The target is a DNA-binding transcriptional regulator of the MarR family, from Streptosporangiales; the sequence may cover only one domain. Its binding site is mostly helical and rich in arginine, with acidic and hydrophobic patches.

Target: MEKAWLEPDEQDVWRGFLRMNAWIYDELEHDLRTRDGLSLIEYGILAHLSEAPGQRMRMRNLAETVIVSKSRLSHQIARLERDGNVRRENCEDDRRGFWAILTDKGAETLGRAAPGHATRVRSLMFDRLSREQVDQLRKIVDTLGGDHPDQGVRRGGRGGGREARGDRTTPD

The starting design is a 63-residue minibinder with two helices joined by a loop: MSERARKTLEDAEVVAKKVKRAEEYAKEDAEDDGDGGGNLEVVAMYLFALLTLLYMLYMQLQQ

Modelled complex:
Amino acid sequence: MEKAWLEPDEQDVWRGFLRMNAWIYDELEHDLRTRDGLSLIEYGILAHLSEAPGQRMRMRNLAETVIVSKSRLSHQIARLERDGNVRRENCEDDRRGFWAILTDKGAETLGRAAPGHATRVRSLMFDRLSREQVDQLRKIVDTLGGDHPDQGVRRGGRGGGREARGDRTTPD
Amino acid sequence: MSERARKTLEDAEVVAKKVKRAEEYAKEDAEDDGDGGGNLEVVAMYLFALLTLLYMLYMQLQQ
Repeated sequence: MEKAWLEPDEQDVWRGFLRMNAWIYDELEHDLRTRDGLSLIEYGILAHLSEAPGQRMRMRNLAETVIVSKSRLSHQIARLERDGNVRRENCEDDRRGFWAILTDKGAETLGRAAPGHATRVRSLMFDRLSREQVDQLRKIVDTLGGDHPDQGVRRGGRGGGREARGDRTTPD
Repeated sequence: MSERARKTLEDAEVVAKKVKRAEEYAKEDAEDDGDGGGNLEVVAMYLFALLTLLYMLYMQLQQ
């Protein structure tokens, strides 16, 4: 039998990470499904579409943003489309491309779900952390998730925060 | 058994319950439209975590 390669304190951290990830995902999934009839991935799709210019995204860009295959995204979009929350259109200038478009009903569905979801994310995570811990966590997440040395490949990195477009109040 | 092993067992039990709930959601989604894609990946995530915790428990019990 192979011996453990992690030091005892690393084992504690790894165990805690696995349990924390499972617990947070399950709590958010359960809340969304019971309160709003949405899976967590469906909520994420609606949220990204609502923030995109024109409330639409190319399917390819959306798949990259929510980190799923195009095939799996197509299944999720088809489900949202059947519920009336999203519609698809062919791109005029790229006959292989599709737009996923947030409908008025989809915006309403998201609007009903977003406050409770944001409250739950805050209560599960940020209400339990000090400001220093939030800063430390941001650095840890950046280190573990942001491994490209070239900033040119970073998605959504327009820089400058959001001053030009961020004049609206955070809904929270 | 050691305290670390006890905590690992407790965490594995919590994760096992999450596997069961994720499987239930996958069944519900399949009934709606024959599409369980999102919950299959979630089930796989929980199974990976559970198997990892069980391996850690086994290693801790060999000490």

All structures and binding outcomes here are computed predictions, not measurements. Each mutant is made from the running best and compared with it.

## Mutant 1: L53W

Leu53, on the binder's second helix, rests against the target's Arg15 and Leu18. With tryptophan there, the modelled interface deteriorates sharply. No reliable pose emerges, probably because the indole is too bulky for this spot.

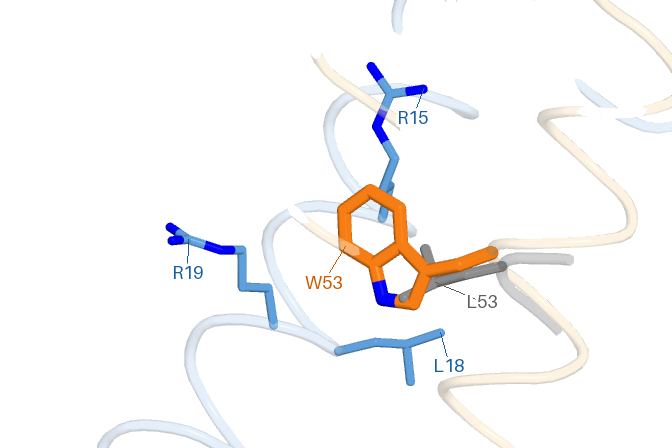
L53W beside the target's Arg15, Leu18 and Arg19, with the old side chain gray, the new one orange and target residues blue. In every panel, a dashed line is a polar contact in that particular model; only those that persist from model to model count as bonds in the text.

## Mutant 2: Y25Q+G38Q+M59E

The binder's Tyr25 lies against the target's Glu29 and Arg33 and hydrogen-bonds to His30. Binder Gly38 bonds through its backbone to target Arg72, and binder Met59 touches target Met1. The mutant scores far below the running best. Its placement is uncertain, and no single swap can be blamed.

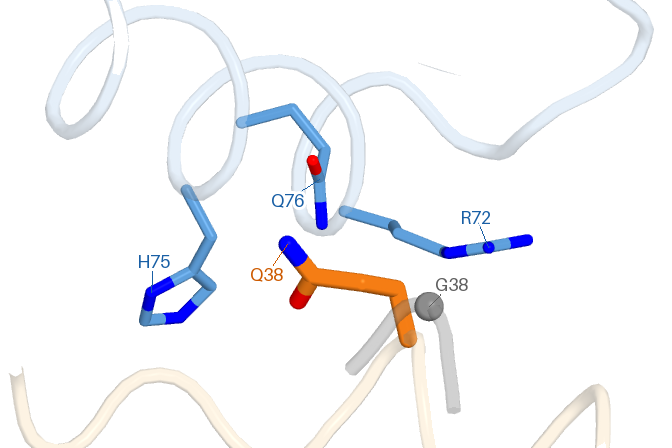
G38Q, laid onto the earlier pose, with the target's Arg72, His75 and Gln76.

## Mutant 3: D11W

Asp11, on the binder's first helix, forms salt bridges with the target's Arg15 and Arg19. Tryptophan is predicted to diminish binding greatly. Without a dependable pose, either added bulk or lost charge could be the cause.

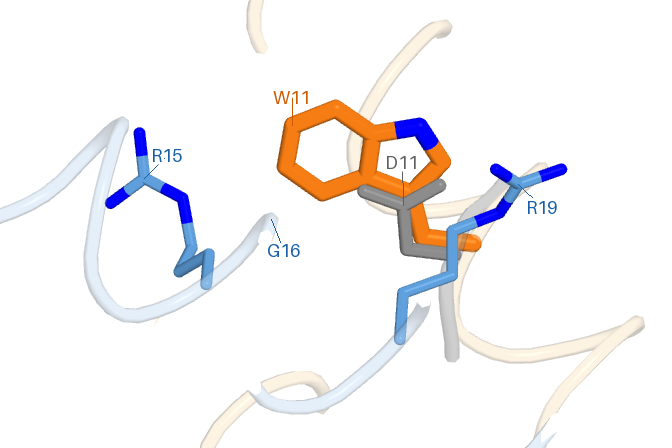
D11W with the target's Arg15, Gly16 and Arg19.

## Mutant 4: D33E+E41I+Y58F

Binder Asp33 pairs with the target's Arg79 and Arg82, binder Glu41 pairs with target Arg72, and binder Tyr58 has no steady contact. The mutant underperforms in silico and cannot be placed with confidence. Losing the charge at 41 may matter, but that swap is not isolated.

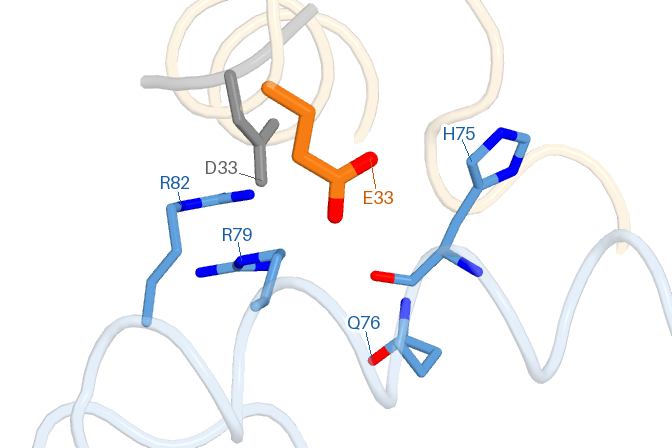
D33E with the target's His75, Gln76, Arg79 and Arg82.

## Mutant 5: V14E

Val14, on the binder's first helix, touches the target's Arg19. With glutamate, the modelled interface improves, and the swap is kept. Glu14 itself makes no lasting contact, while binder Met56 gains one with target Trp5. An acid may suit the nearby arginines, but the contacts do not establish why.

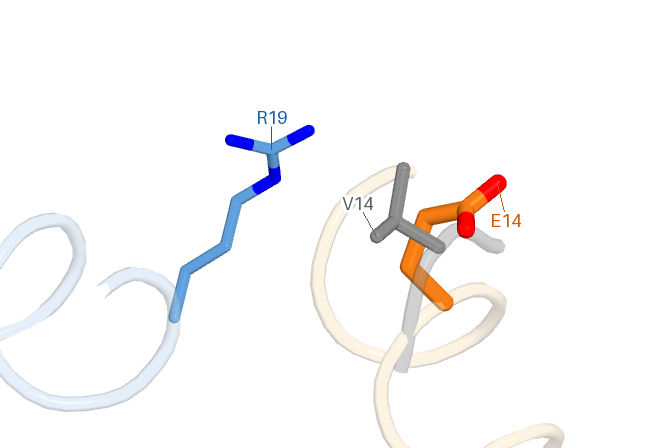
V14E beside the target's Arg19.

## Mutant 6: N39Y

Asn39, near the start of the binder's second helix, hydrogen-bonds to the target's Gln76. The mutant scores about level with the running best and is not kept. Tyr39 lies against target Glu29, but binder Glu41 loses its salt bridge to Arg72 and binder Thr52 leaves target Trp14. Gain and losses may cancel.

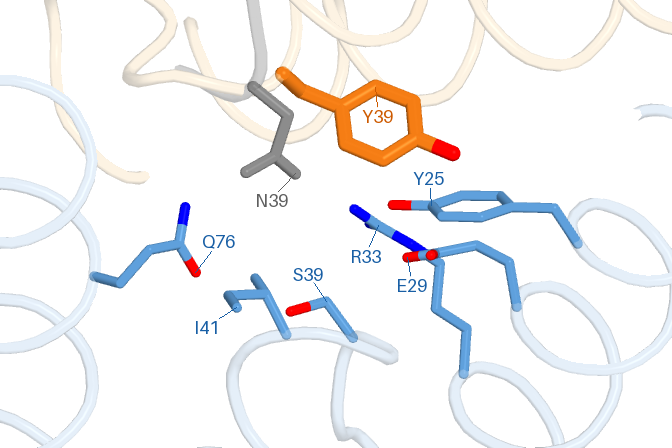
N39Y with the target's Tyr25, Glu29, Arg33, Ser39, Ile41 and Gln76.

## Mutant 7: M56A

Met56, late in the binder's second helix, sits against the target's Trp5 and Arg15. On shortening it to alanine, the modelled interface deteriorates badly. No convincing pose remains, suggesting that a long nonpolar side chain anchors this end.

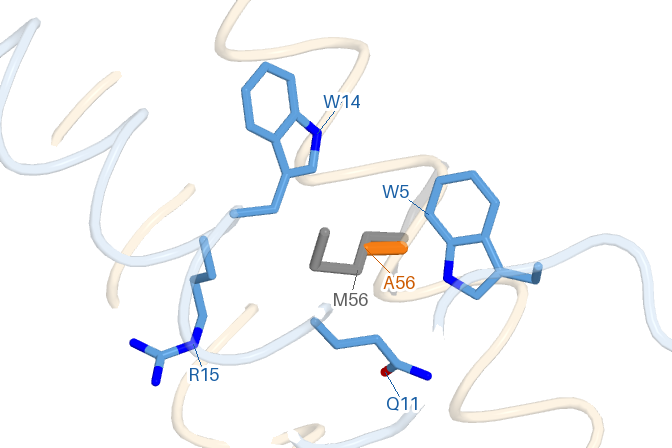
M56A, laid onto the earlier pose, with the target's Trp5, Gln11, Trp14 and Arg15.

## Mutant 8: Y25T+G37I+Y46H

Binder Tyr25 contacts the target's Glu29, His30 and Arg33, and Gly37 in the binder's loop grazes target Arg72 and His75. Binder Tyr46 touches target Ala22 and hydrogen-bonds to the backbone of Asp26. Together, the swaps are predicted to diminish binding severely. The pose is unreliable, and their effects cannot be separated.

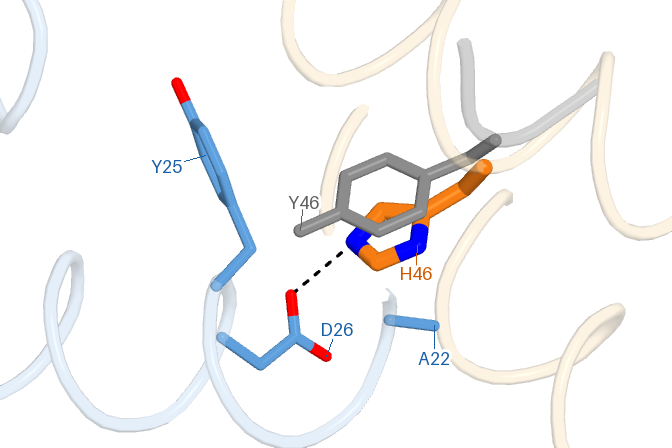
Y46H with the target's Ala22, Tyr25 and Asp26.

## Mutant 9: A49L

Ala49, midway along the binder's second helix, meets the target's Leu18. The leucine mutant scores below the running best. Leu49 contacts target Ala22 instead, perhaps because it cannot fit where the methyl group did.

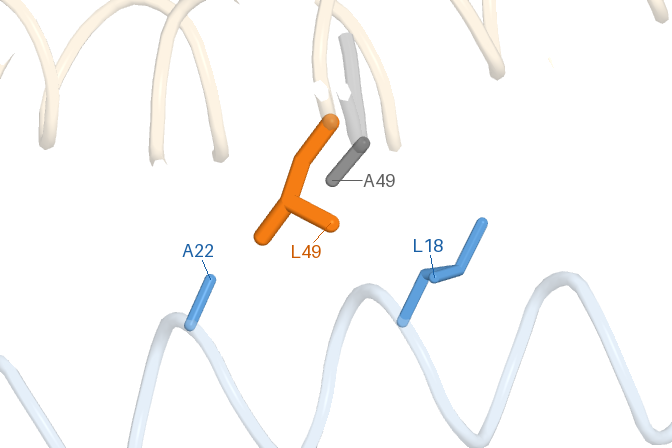
A49L with the target's Leu18 and Ala22.

## Mutant 10: Y46F

The binder's Tyr46 rests on the target's Ala22, with a hydrogen bond to the Asp26 backbone. Removing its hydroxyl is predicted to boost binding, and the swap is carried forward. Phe46 lies against the target's Ala22, Tyr25 and Asp26. The ring seemingly settles better, outweighing the lost bond.

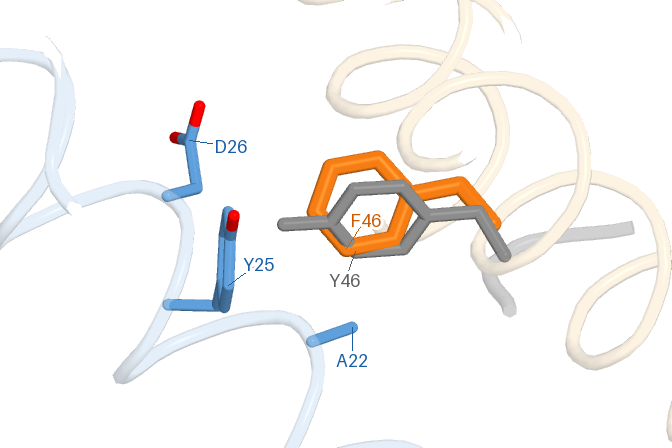
Y46F with the target's Ala22, Tyr25 and Asp26.

## Mutant 11: N39Y

In the current running best, binder Asn39 only brushes the target's Arg33, Arg72 and Gln76. Tyrosine leaves predicted binding essentially unchanged and is not adopted. Its ring reaches target Glu29 and Arg33, but touching these polar side chains apparently adds little.

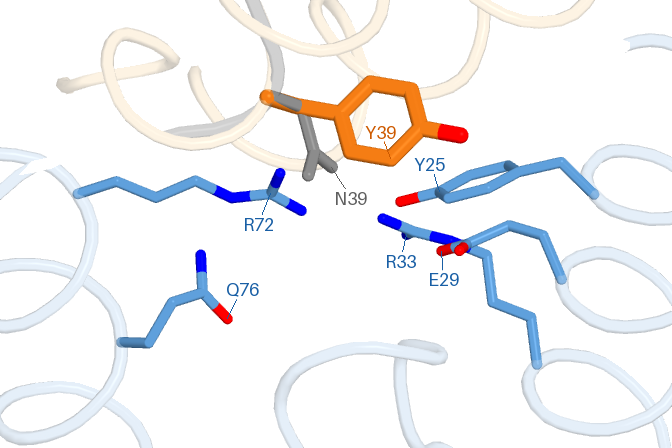
N39Y with the target's Tyr25, Glu29, Arg33, Arg72 and Gln76.

## Mutant 12: D33R

Asp33, at the end of the binder's first helix, forms salt bridges with the target's Arg79 and Arg82. The charge reversal scores on a par with the running best, which stands. The new arginine lies against both residues, despite the like charge of Arg82 close by. The original salt bridges appear dispensable.

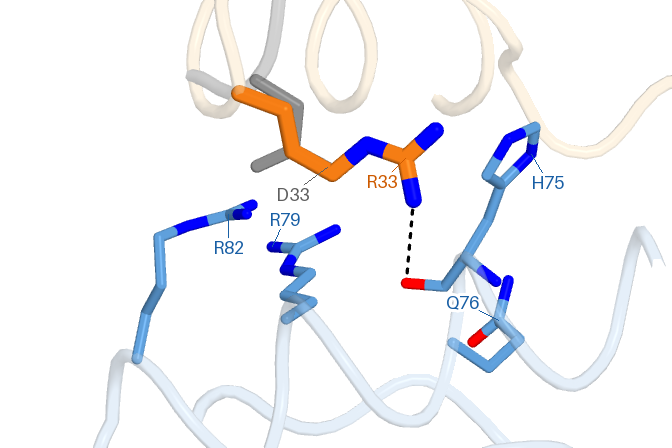
D33R with the target's His75, Gln76, Arg79 and Arg82.

## Mutant 13: D11A+D33R+N39Y

Binder Asp11 pairs with the target's Arg15 and Arg19, and binder Asp33 with Arg79 and Arg82; binder Asn39 makes only glancing contacts. This mutant outperforms the running best in silico, and all three swaps are kept.

Ala11 still touches both its arginines, binder Arg33 sits near target Arg82, and Tyr39 meets target Glu29. Binder Thr8 gains a hydrogen bond to Arg15 and Glu14 reaches Arg19, while Met59 leaves target Trp5. D33R and N39Y were each neutral, so the gain may come from D11A, never tried alone, or from the combination.

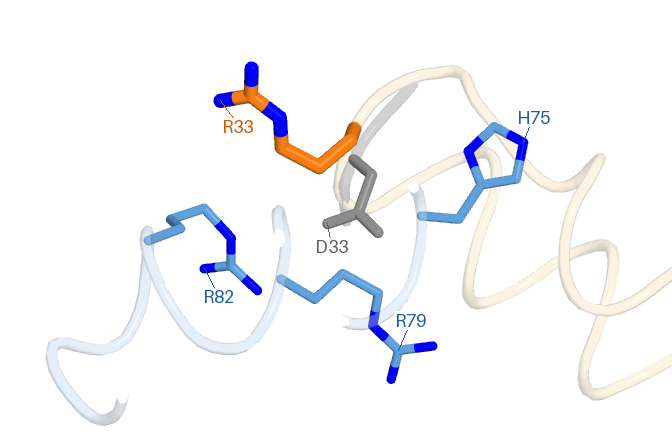
D33R with the target's His75, Arg79 and Arg82.

## Mutant 14: Y25V

The binder's Tyr25 spans the target's Glu29 and Arg33 and hydrogen-bonds to His30. With valine, the mutant underperforms in silico by a wide margin. Val25 retains only the Arg33 contact, and binder Met56 loses target Gln11. New contacts elsewhere, including a salt bridge from binder Asp35 to target Arg82, do not compensate. Valine probably lacks the necessary reach and hydroxyl.

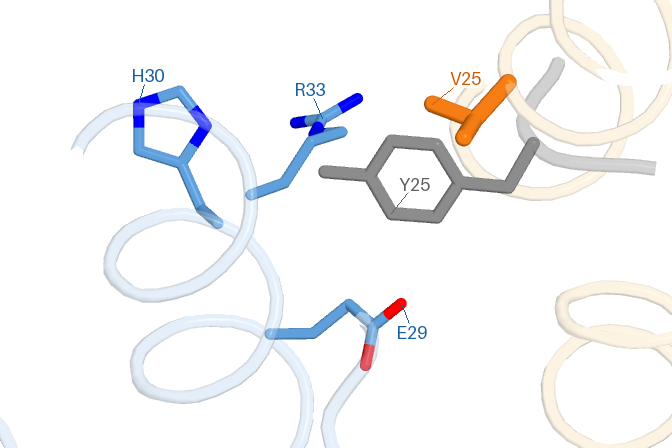
Y25V with the target's Glu29, His30 and Arg33.

## Mutant 15: V42S

Val42, on the binder's second helix, leans on the target's Tyr25. Serine scores above the running best and is retained. Its hydroxyl bonds to target Glu29, which binder Tyr25 no longer touches. Binder Glu28 gains a salt bridge to target Arg33, and binder Asp35 and Gly38 make backbone hydrogen bonds with target Arg79 and Gln76, respectively. A small polar residue may let this end sit closer.

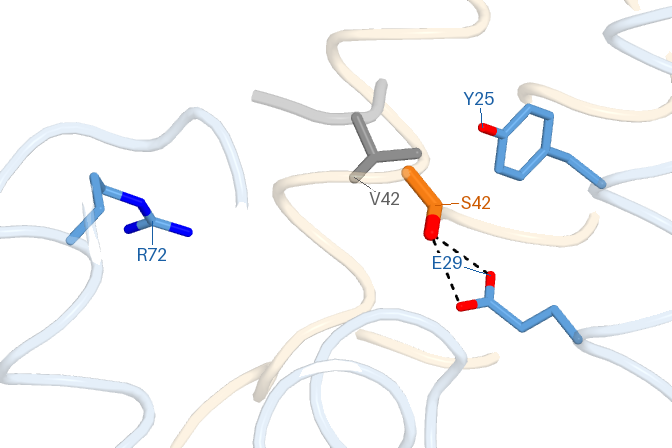
V42S with the target's Tyr25, Glu29 and Arg72.

## Mutant 16: A11I

Binder Ala11 nestles against the target's Arg15 and Arg19. Isoleucine is predicted to diminish binding. It touches the same arginines, and binder Thr8 and Gly37 even gain contacts, so the contacts do not explain the decline. Together with D11W, the result suggests that bulk is unwelcome here.

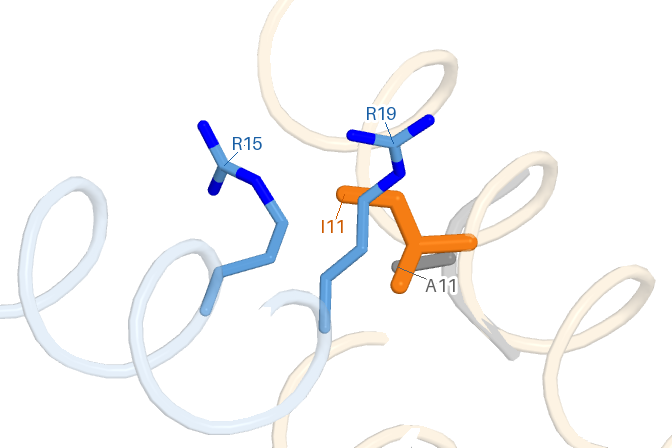
A11I with the target's Arg15 and Arg19.

## Mutant 17: Y25Q

Binder Tyr25 now hydrogen-bonds to the target's His30 and lies against Arg33. The modelled interface deteriorates drastically with glutamine, leaving no trustworthy pose. Glutamine can also form hydrogen bonds, so this result and Y25V imply that the ring's shape and reach matter.

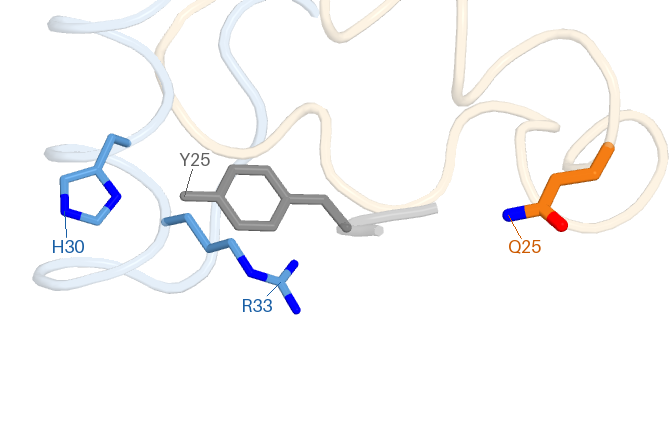
Y25Q, laid onto the earlier pose, with the target's His30 and Arg33.

## Mutant 18: R21D

Arg21, on the binder's first helix, forms a salt bridge with the target's Asp26 and a hydrogen bond with His30. The aspartate mutant scores far below the running best. It has no well-defined pose; a short acid probably cannot reach His30 and is repelled by Asp26.

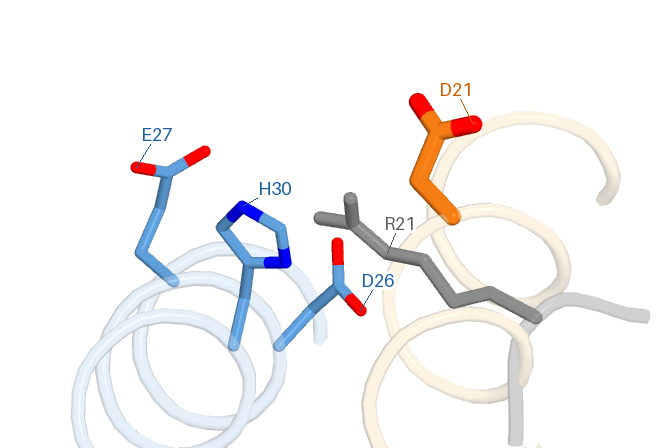
R21D, laid onto the earlier pose, with the target's Asp26, Glu27 and His30.

## The final design

The overall best is mutant 15, which carries D11A+V14E+D33R+N39Y+V42S+Y46F. It scores far above the starting design, and its interface is predicted with confidence.

Final sequence: MSERARKTLEAAEEVAKKVKRAEEYAKEDAEDRGDGGGYLESVAMFLFALLTLLYMLYMQLQQ

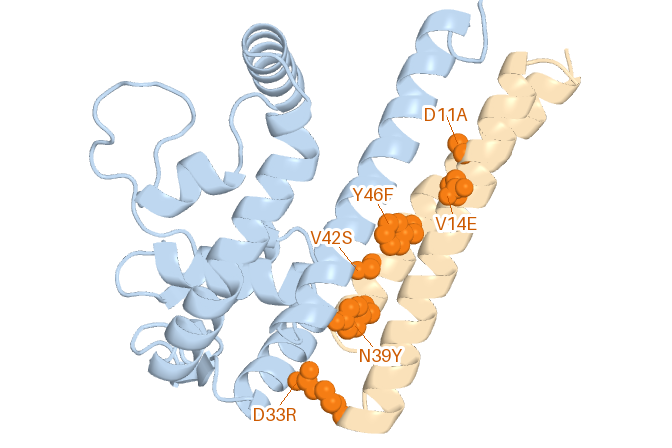
The final complex, with the target pale blue, the binder pale orange and side chains that differ from the start as orange spheres.

## What the target wants

On the binder's first helix, the predictions favor arginine at 21, facing the target's Asp26 and His30, and tyrosine at 25, reaching His30 and Arg33. Glutamate is preferred to valine at 14, near target Arg19, and alanine to isoleucine at 11, against Arg15 and Arg19.

On the second helix, they favor serine at 42 to bond with target Glu29, and phenylalanine at 46 against the target's Ala22 and Tyr25. A small residue suits 49, leucine suits 53 beside target Leu18, and a long nonpolar side chain suits 56, against the target's Trp5 and Trp14. Positions 33 and 39 appear more tolerant, and not every target arginine needs an acidic partner.

The predictions argue against extra bulk at binder positions 11, 49 and 53, against trimming 56, against losing the ring at 25, and against an acid at 21.